The target is a HEAT repeat domain-containing protein from Pseudomonadota.

Target sequence: MLLASCAGGPPSAEPPAATGAAPQEQPAAAADGTAEGFASLRDEIHYYLERLSDRAFTETYGGEEHPRTWYTAAEALGRIGAPAVPHLVPYLDSDDPWELKLALYALMLASQDPTVTSQTGGEYIRLGTVLDERENAGNRAIARDWWKRWGHLWD

Starting minibinder sequence: NERRREIKKLIKDLARLLGLNQRFKAAAEALAAELEARAEAGDLDIEYIKEKTEEYLEKAGAEIPEVILDWIYDILEWLQELAEEEAQ

Modelled complex:
Amino acid sequence: MLLASCAGGPPSAEPPAATGAAPQEQPAAAADGTAEGFASLRDEIHYYLERLSDRAFTETYGGEEHPRTWYTAAEALGRIGAPAVPHLVPYLDSDDPWELKLALYALMLASQDPTVTSQTGGEYIRLGTVLDERENAGNRAIARDWWKRWGHLWD
Amino acid sequence: NERRREIKKLIKDLARLLGLNQRFKAAAEALAAELEARAEAGDLDIEYIKEKTEEYLEKAGAEIPEVILDWIYDILEWLQELAEEEAQ
Repeated sequence: MLLASCAGGPPSAEPPAATGAAPQEQPAAAADGTAEGFASLRDEIHYYLERLSDRAFTETYGGEEHPRTWYTAAEALGRIGAPAVPHLVPYLDSDDPWELKLALYALMLASQDPTVTSQTGGEYIRLGTVLDERENAGNRAIARDWWKRWGHLWD
Repeated sequence: NERRREIKKLIKDLARLLGLNQRFKAAAEALAAELEARAEAGDLDIEYIKEKTEEYLEKAGAEIPEVILDWIYDILEWLQELAEEEAQ
């Protein structure tokens, strides 16, 4: 509790200023599917952060015998990497278990960015069982500990 | 047929999963792009796909989150299973 309140961070459920409104420069403006249709990287990050709580923002892939769910917003934030990390950290305070599990998943993926791991001796956010809301508390503790040790890299 | 279509979908899933890996990012993206191109072209040489994926994993596997590595090996196993069923 105290650690979550000490950051004075923005509410995990309230996204930063960026919106994912359909008329923005994101994919519709970029017609051929460039992920870089956003006006800025910051806008792209906020678009996907806002969708972490959207339970319908998923894709279904896989063969008939082994269908998979892709969590598109978390995956996109993960591929963005180091720039997304400080924006994801406030979401560790989310009281929405779905949003929290996806923020944790995105953080694990993003913390693998070589620009991060080259400075941490190879350490990324090594979660336990991912994408399982029952594991949110343990995974959150792991992510918060990593951020405490390495968050200064973003100063 | 239906089985070949399923194999194509699994190859594309493998490519997407490889693309999630930030470690050795250029190599992961190159392999993912090759796998996507092969699936699109109908080139379903599962032995080749496994071999190339395992070559990549020999270099990068220790740096990949264990859960993602498990998912990669699951797909490779499912691809092999479908390829063997098709041959029967």

Every structure here, and every gain, loss or lack of change, is computed rather than measured.

What happens when the starting binder receives the swaps E2Q and E63D?

Prediction: The candidate ranks higher and becomes the template, the design on which further swaps are made. Binder position 2, in helix 1, has no lasting target contact, and loop residue 63 only grazes the target's Gln112 and Tyr124 before and after. Elsewhere, binder Leu20 now meets target Leu109, and binder Ile75 meets target Tyr61. The swapped residues' own contacts do not explain the gain.

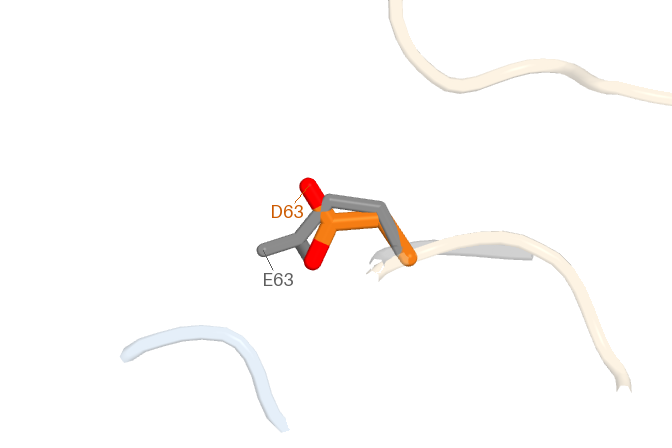
E63D, with the old side chain gray and the new one orange; target residues, blue in close-ups, are too distant to be drawn here. The close-ups each come from a single predicted structure, whose polar contacts are dashed; a bond that most other predictions lack is treated as absent in the text.

How does the template respond to Q22K and P65D, both in loops?

Prediction: The modelled interface deteriorates, so neither swap is kept. Binder Gln22 lies against target Arg79 and Gln112, whereas lysine hydrogen-bonds to the Arg79 backbone and touches Asp113. Binder Pro65 rests on target Met108, Gln112 and Tyr124; aspartate adds a hydrogen bond to Tyr124 but leaves Gln112. A charge may be costly beside the nonpolar Met108, though either swap could be responsible.

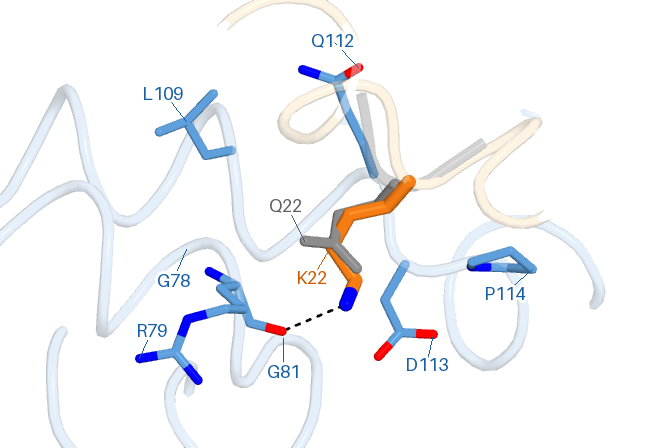
Q22K, with target residues including Arg79, Gln112 and Asp113.

What comes of pairing R23I, in a loop, with W71M, in helix 4?

Prediction: The pair is expected to enhance affinity, and both swaps enter the template. Binder Arg23 only skims the target, while isoleucine settles against its Gln112 and Tyr124. Nearby, binder Gln22 trades contact with target Arg79 for hydrogen bonds to Leu109 and Gln112, and binder Lys25 reaches target Pro114. Methionine at 71 largely gives up tryptophan's contacts with target Tyr105, Val130 and Leu131. A better-seated loop may outweigh that loss, but the swaps are not tested separately.

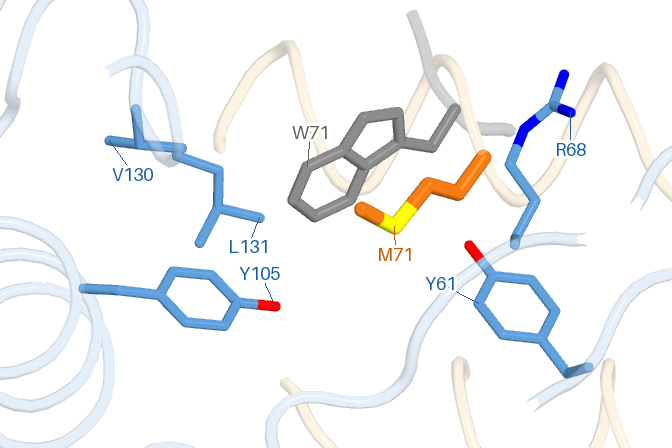
W71M, with target residues including Tyr105, Val130 and Leu131.

Do R16M in helix 1 and W78Y in helix 4 change the ranking?

Prediction: This candidate ranks lower and is set aside. Binder Arg16 forms salt bridges with target Glu59 and Glu75 and leans on Trp70; uncharged methionine offers only packing against Tyr61 and Trp70. Binder Trp78 covers target Gly62, His66 and Arg68, whereas tyrosine lies by Gly63 and Glu65. The binder also shifts on the target, and either swap may contribute.

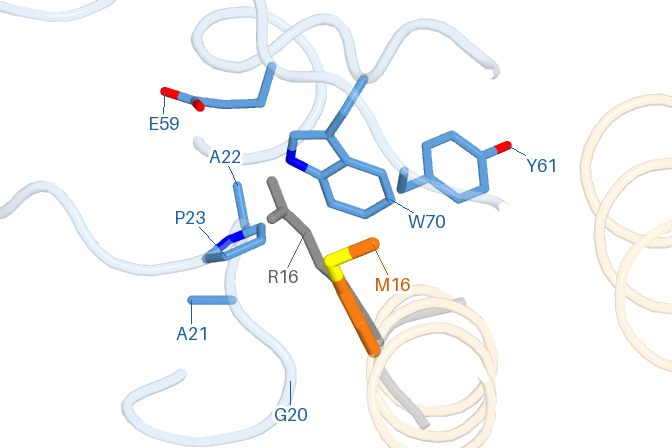
R16M, with target residues including Glu59, Tyr61 and Trp70.

What does R16S do on its own?

Prediction: The predicted effect is strongly negative, and the template keeps Arg16. Serine still touches target Trp70, but the salt bridges to Glu59 and Glu75 vanish, and binder Asp13 loses its contact with Trp70. Serine is probably too short to engage this acidic patch.

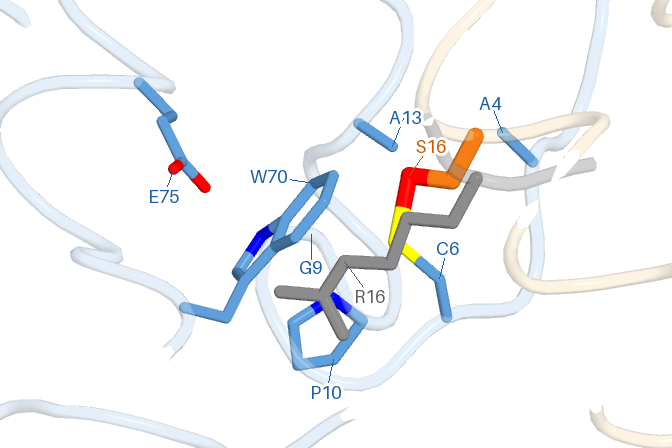
R16S, with target residues including Trp70 and Glu75.

How does a candidate with E29M in helix 2 and V67L in helix 4 fare?

Prediction: These swaps are expected to hurt and are dropped. Binder position 29 makes no stable target contact either way. Binder Val67 touches target Val130, and the longer leucine also reaches Tyr105 and Leu131. However, a salt bridge that the template now has between binder Asp63 and target Arg126 is lost. The extra nonpolar contact may come at the expense of the neighboring loop's fit.

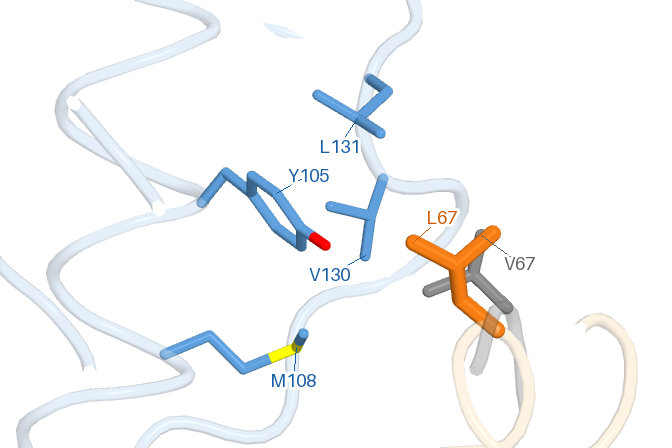
V67L, with target Tyr105, Met108, Val130 and Leu131.

What is the effect of R16H together with A33S?

Prediction: The ranking is essentially unchanged, and so the template stands. Histidine at binder position 16 lacks arginine's salt bridges but stays against target Trp70 and hydrogen-bonds to Glu75. Binder position 33, in helix 2, has no lasting target contact. The contrast with R16S suggests that a polar link to the acidic patch can stand in for full charge pairing.

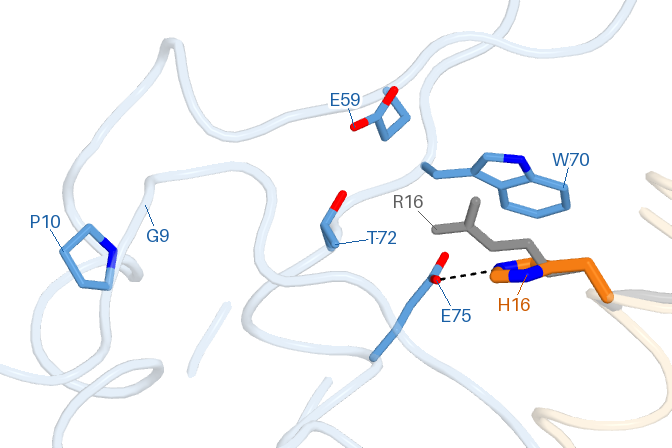
R16H, with target residues including Glu59, Trp70 and Glu75.

Where does a candidate carrying E29R and P65Y rank?

Prediction: It ranks far lower and is discarded. Binder position 29 again stays out of the interface. Tyrosine at 65 keeps proline's contacts with target Met108 and Tyr124 but not Gln112. Hydrogen bonds also disappear between binder Gln22 and target Leu109, and between binder Asp63 and target Tyr124. A bulky ring in place of compact, rigid proline plausibly unsettles both loops, although E29R could contribute.

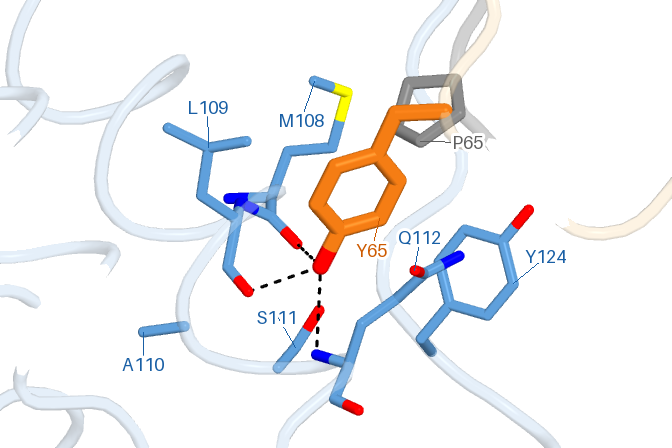
P65Y, with target residues including Met108, Gln112 and Tyr124.

What follows from the single swap L17I in helix 1?

Prediction: The modelled interface improves, and Ile17 joins the template. Leucine and isoleucine both rest against target Trp70, which binder Met71 now reaches too. Branching closer to the backbone may let the binder fit more snugly around that ring. The contacts explain this only partly, since binder Leu10 and Leu20 lose touch with target Gly62 and Leu109, respectively, and binder Arg16 nears the like-charged target Arg79.

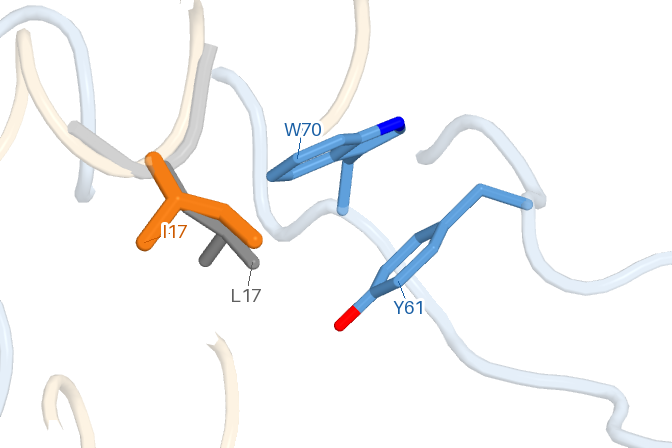
L17I, with target Tyr61 and Trp70.

How do the loop swaps Q22P and D63S affect the design?

Prediction: They are expected to reduce affinity, and neither is retained. Binder Gln22 hydrogen-bonds to the backbone of target Gly78 and Leu109 and, through its own backbone, to Gln112. Proline, unable to donate hydrogen bonds, simply sits against target Gln112 and Pro114. Serine at 63 loses aspartate's salt bridge to target Arg126 and its backbone hydrogen bond to Tyr124. Either loss could account for the decline.

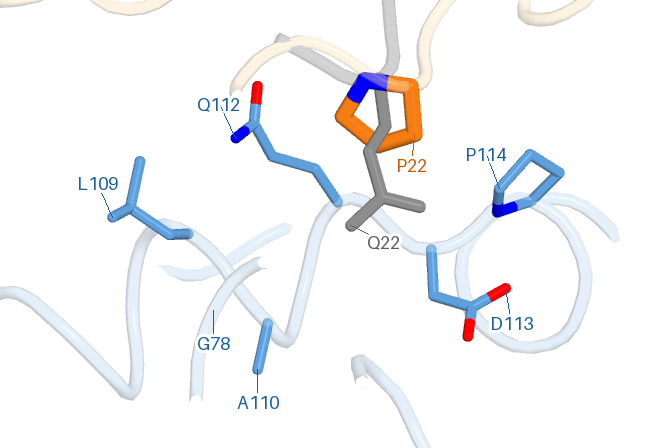
Q22P, with target residues including Gly78, Leu109, Gln112 and Pro114.

What if D13E, in helix 1, is combined with P65M?

Prediction: The modelled interface deteriorates sharply, leaving the template as it is. Binder Asp13 lies against target Tyr61 and Trp70, but the longer glutamate hardly reaches Trp70. Methionine at 65 holds on to target Met108 while losing Gln112 and Tyr124, and the whole binder moves. This fits a need for proline at 65, without separating the two swaps.

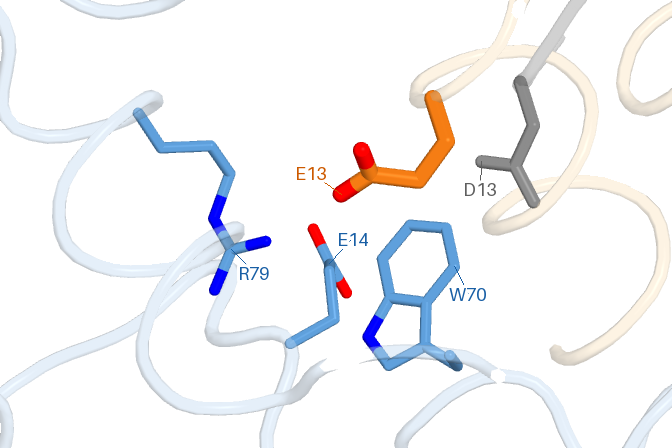
D13E, with the old binder laid onto the new pose, and target Glu14, Trp70 and Arg79.

How does Q22V alone compare with the template?

Prediction: Its predicted effect is negative, so binder Gln22 stays. Valine keeps contact with target Gln112 and Asp113 and adds Pro114, but the hydrogen bonds to Gly78, Leu109 and Gln112 are gone. This isolated swap suggests that the target backbone here favors a polar partner over nonpolar contact.

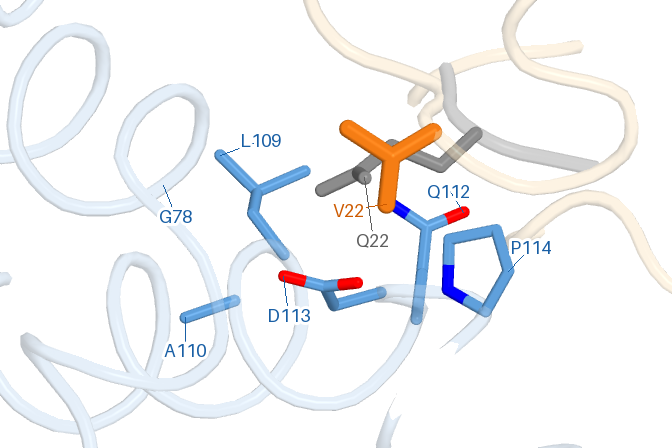
Q22V, with target residues including Gly78, Leu109, Gln112 and Asp113.

What results from R16H alongside the loop swap N21A?

Prediction: The predicted effect is about neutral, and the swaps are not adopted. Histidine again replaces arginine's salt bridges with a hydrogen bond to target Glu75 and stays on Trp70. It also touches target Arg79 and hydrogen-bonds to it through the binder backbone, perhaps compensating where arginine faces a like charge. Binder position 21 only brushes target Gln112 with either side chain.

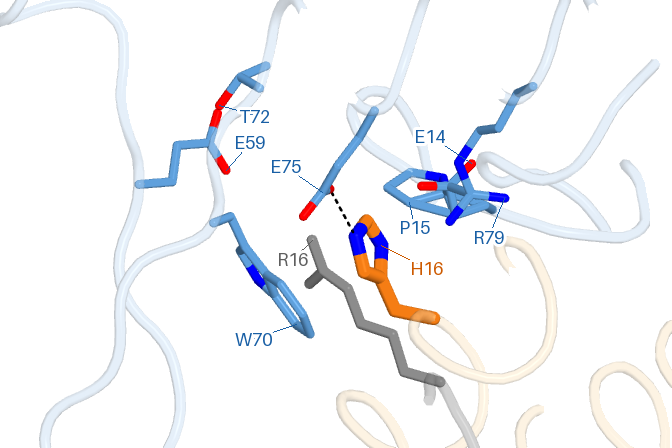
R16H, with target residues including Trp70, Glu75 and Arg79.

What do M71W and W78H, both in helix 4, do together?

Prediction: They are expected to hurt greatly and are left out. Tryptophan at 71 keeps methionine's contact with target Trp70 and adds Arg68, without regaining its earlier place by Tyr105 and Leu131. Binder Trp78 spans target Tyr61, Gly62, His66 and Arg68, while the smaller histidine reaches only His66. Binder Arg16 also loses its salt bridge to target Glu75. Losing the broad ring at 78 is a plausible cause, but so is added bulk at 71.

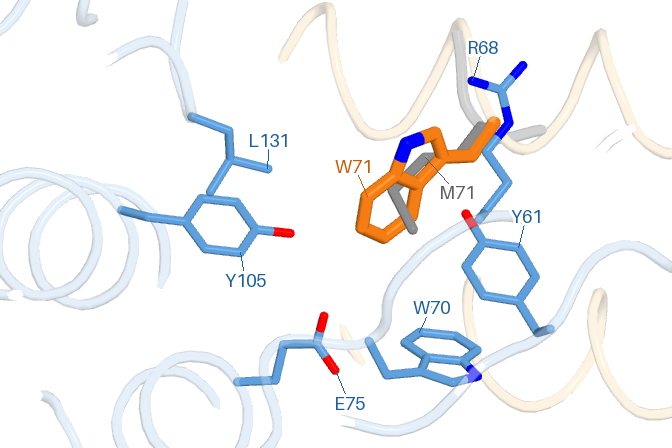
M71W, with target residues including Arg68, Trp70 and Tyr105.

How does the design respond to I23T and P65S?

Prediction: The candidate ranks lower, and the template is retained. Binder Ile23 and Pro65 both lie against target Gln112 and Tyr124, with proline also on Met108. Threonine and serine make only glancing contact there, and binder Gln22 loses its hydrogen bonds to target Leu109 and Gln112. Small polar side chains seem to fill this patch poorly, though each swap's share is unknown.

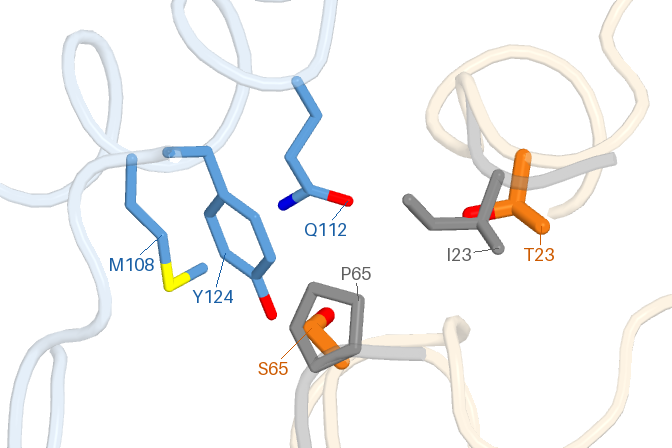
P65S and I23T, with target Met108, Gln112 and Tyr124.

What is the outcome of L20Q in helix 1?

Prediction: Affinity is expected to stay about the same, and the template keeps Leu20. Leucine lies against target Glu75, whereas glutamine lies against Arg79, so the site appears tolerant of a polar residue. Binder Arg16 loses its salt bridge to target Glu75 at no clear cost, suggesting that this particular bond is not indispensable.

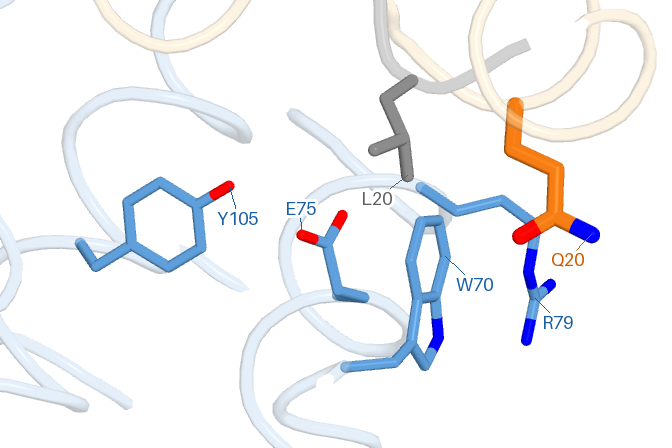
L20Q, with target Trp70, Glu75, Arg79 and Tyr105.

The best design overall is the template carrying E2Q, L17I, R23I, E63D and W71M. It ranks far higher than the start, and its interface is predicted with confidence.

Final sequence: NQRRREIKKLIKDLARILGLNQIFKAAAEALAAELEARAEAGDLDIEYIKEKTEEYLEKAGADIPEVILDMIYDILEWLQELAEEEAQ

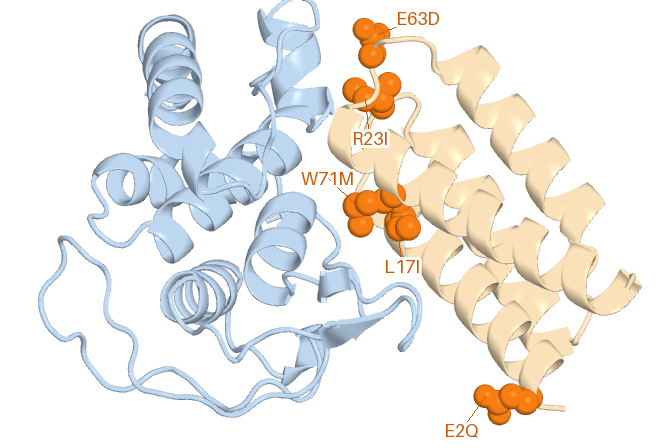
The final complex, with the target pale blue, the binder pale orange and the side chains that differ from the start as orange spheres.

The predictions favor a binder that surrounds the target's Tyr61 and Trp70, here using Asp13, Ile17, Met71 and Ile75. Beside them, binder position 16 does best with a polar side chain long enough to reach the target's acidic Glu59 and Glu75 patch: arginine and histidine fare alike, serine far worse. At binder position 78, a broad tryptophan across target Tyr61, Gly62, His66 and Arg68 appears preferable to smaller rings, though the evidence comes from paired swaps.

Around the target's Met108, Gln112 and Tyr124, the predictions favor closely seated binder loops, with a hydrogen-bonding glutamine at 22, a nonpolar isoleucine at 23, a compact proline at 65, and an aspartate at 63 paired with target Arg126. They argue against trading the hydrogen bonds at 22 for nonpolar contact, and every candidate that replaces Pro65, always alongside another swap, ranks lower. Nor do they reward bulk for its own sake, since candidates that enlarge binder residue 67 or 71 gain local contacts yet rank below their templates.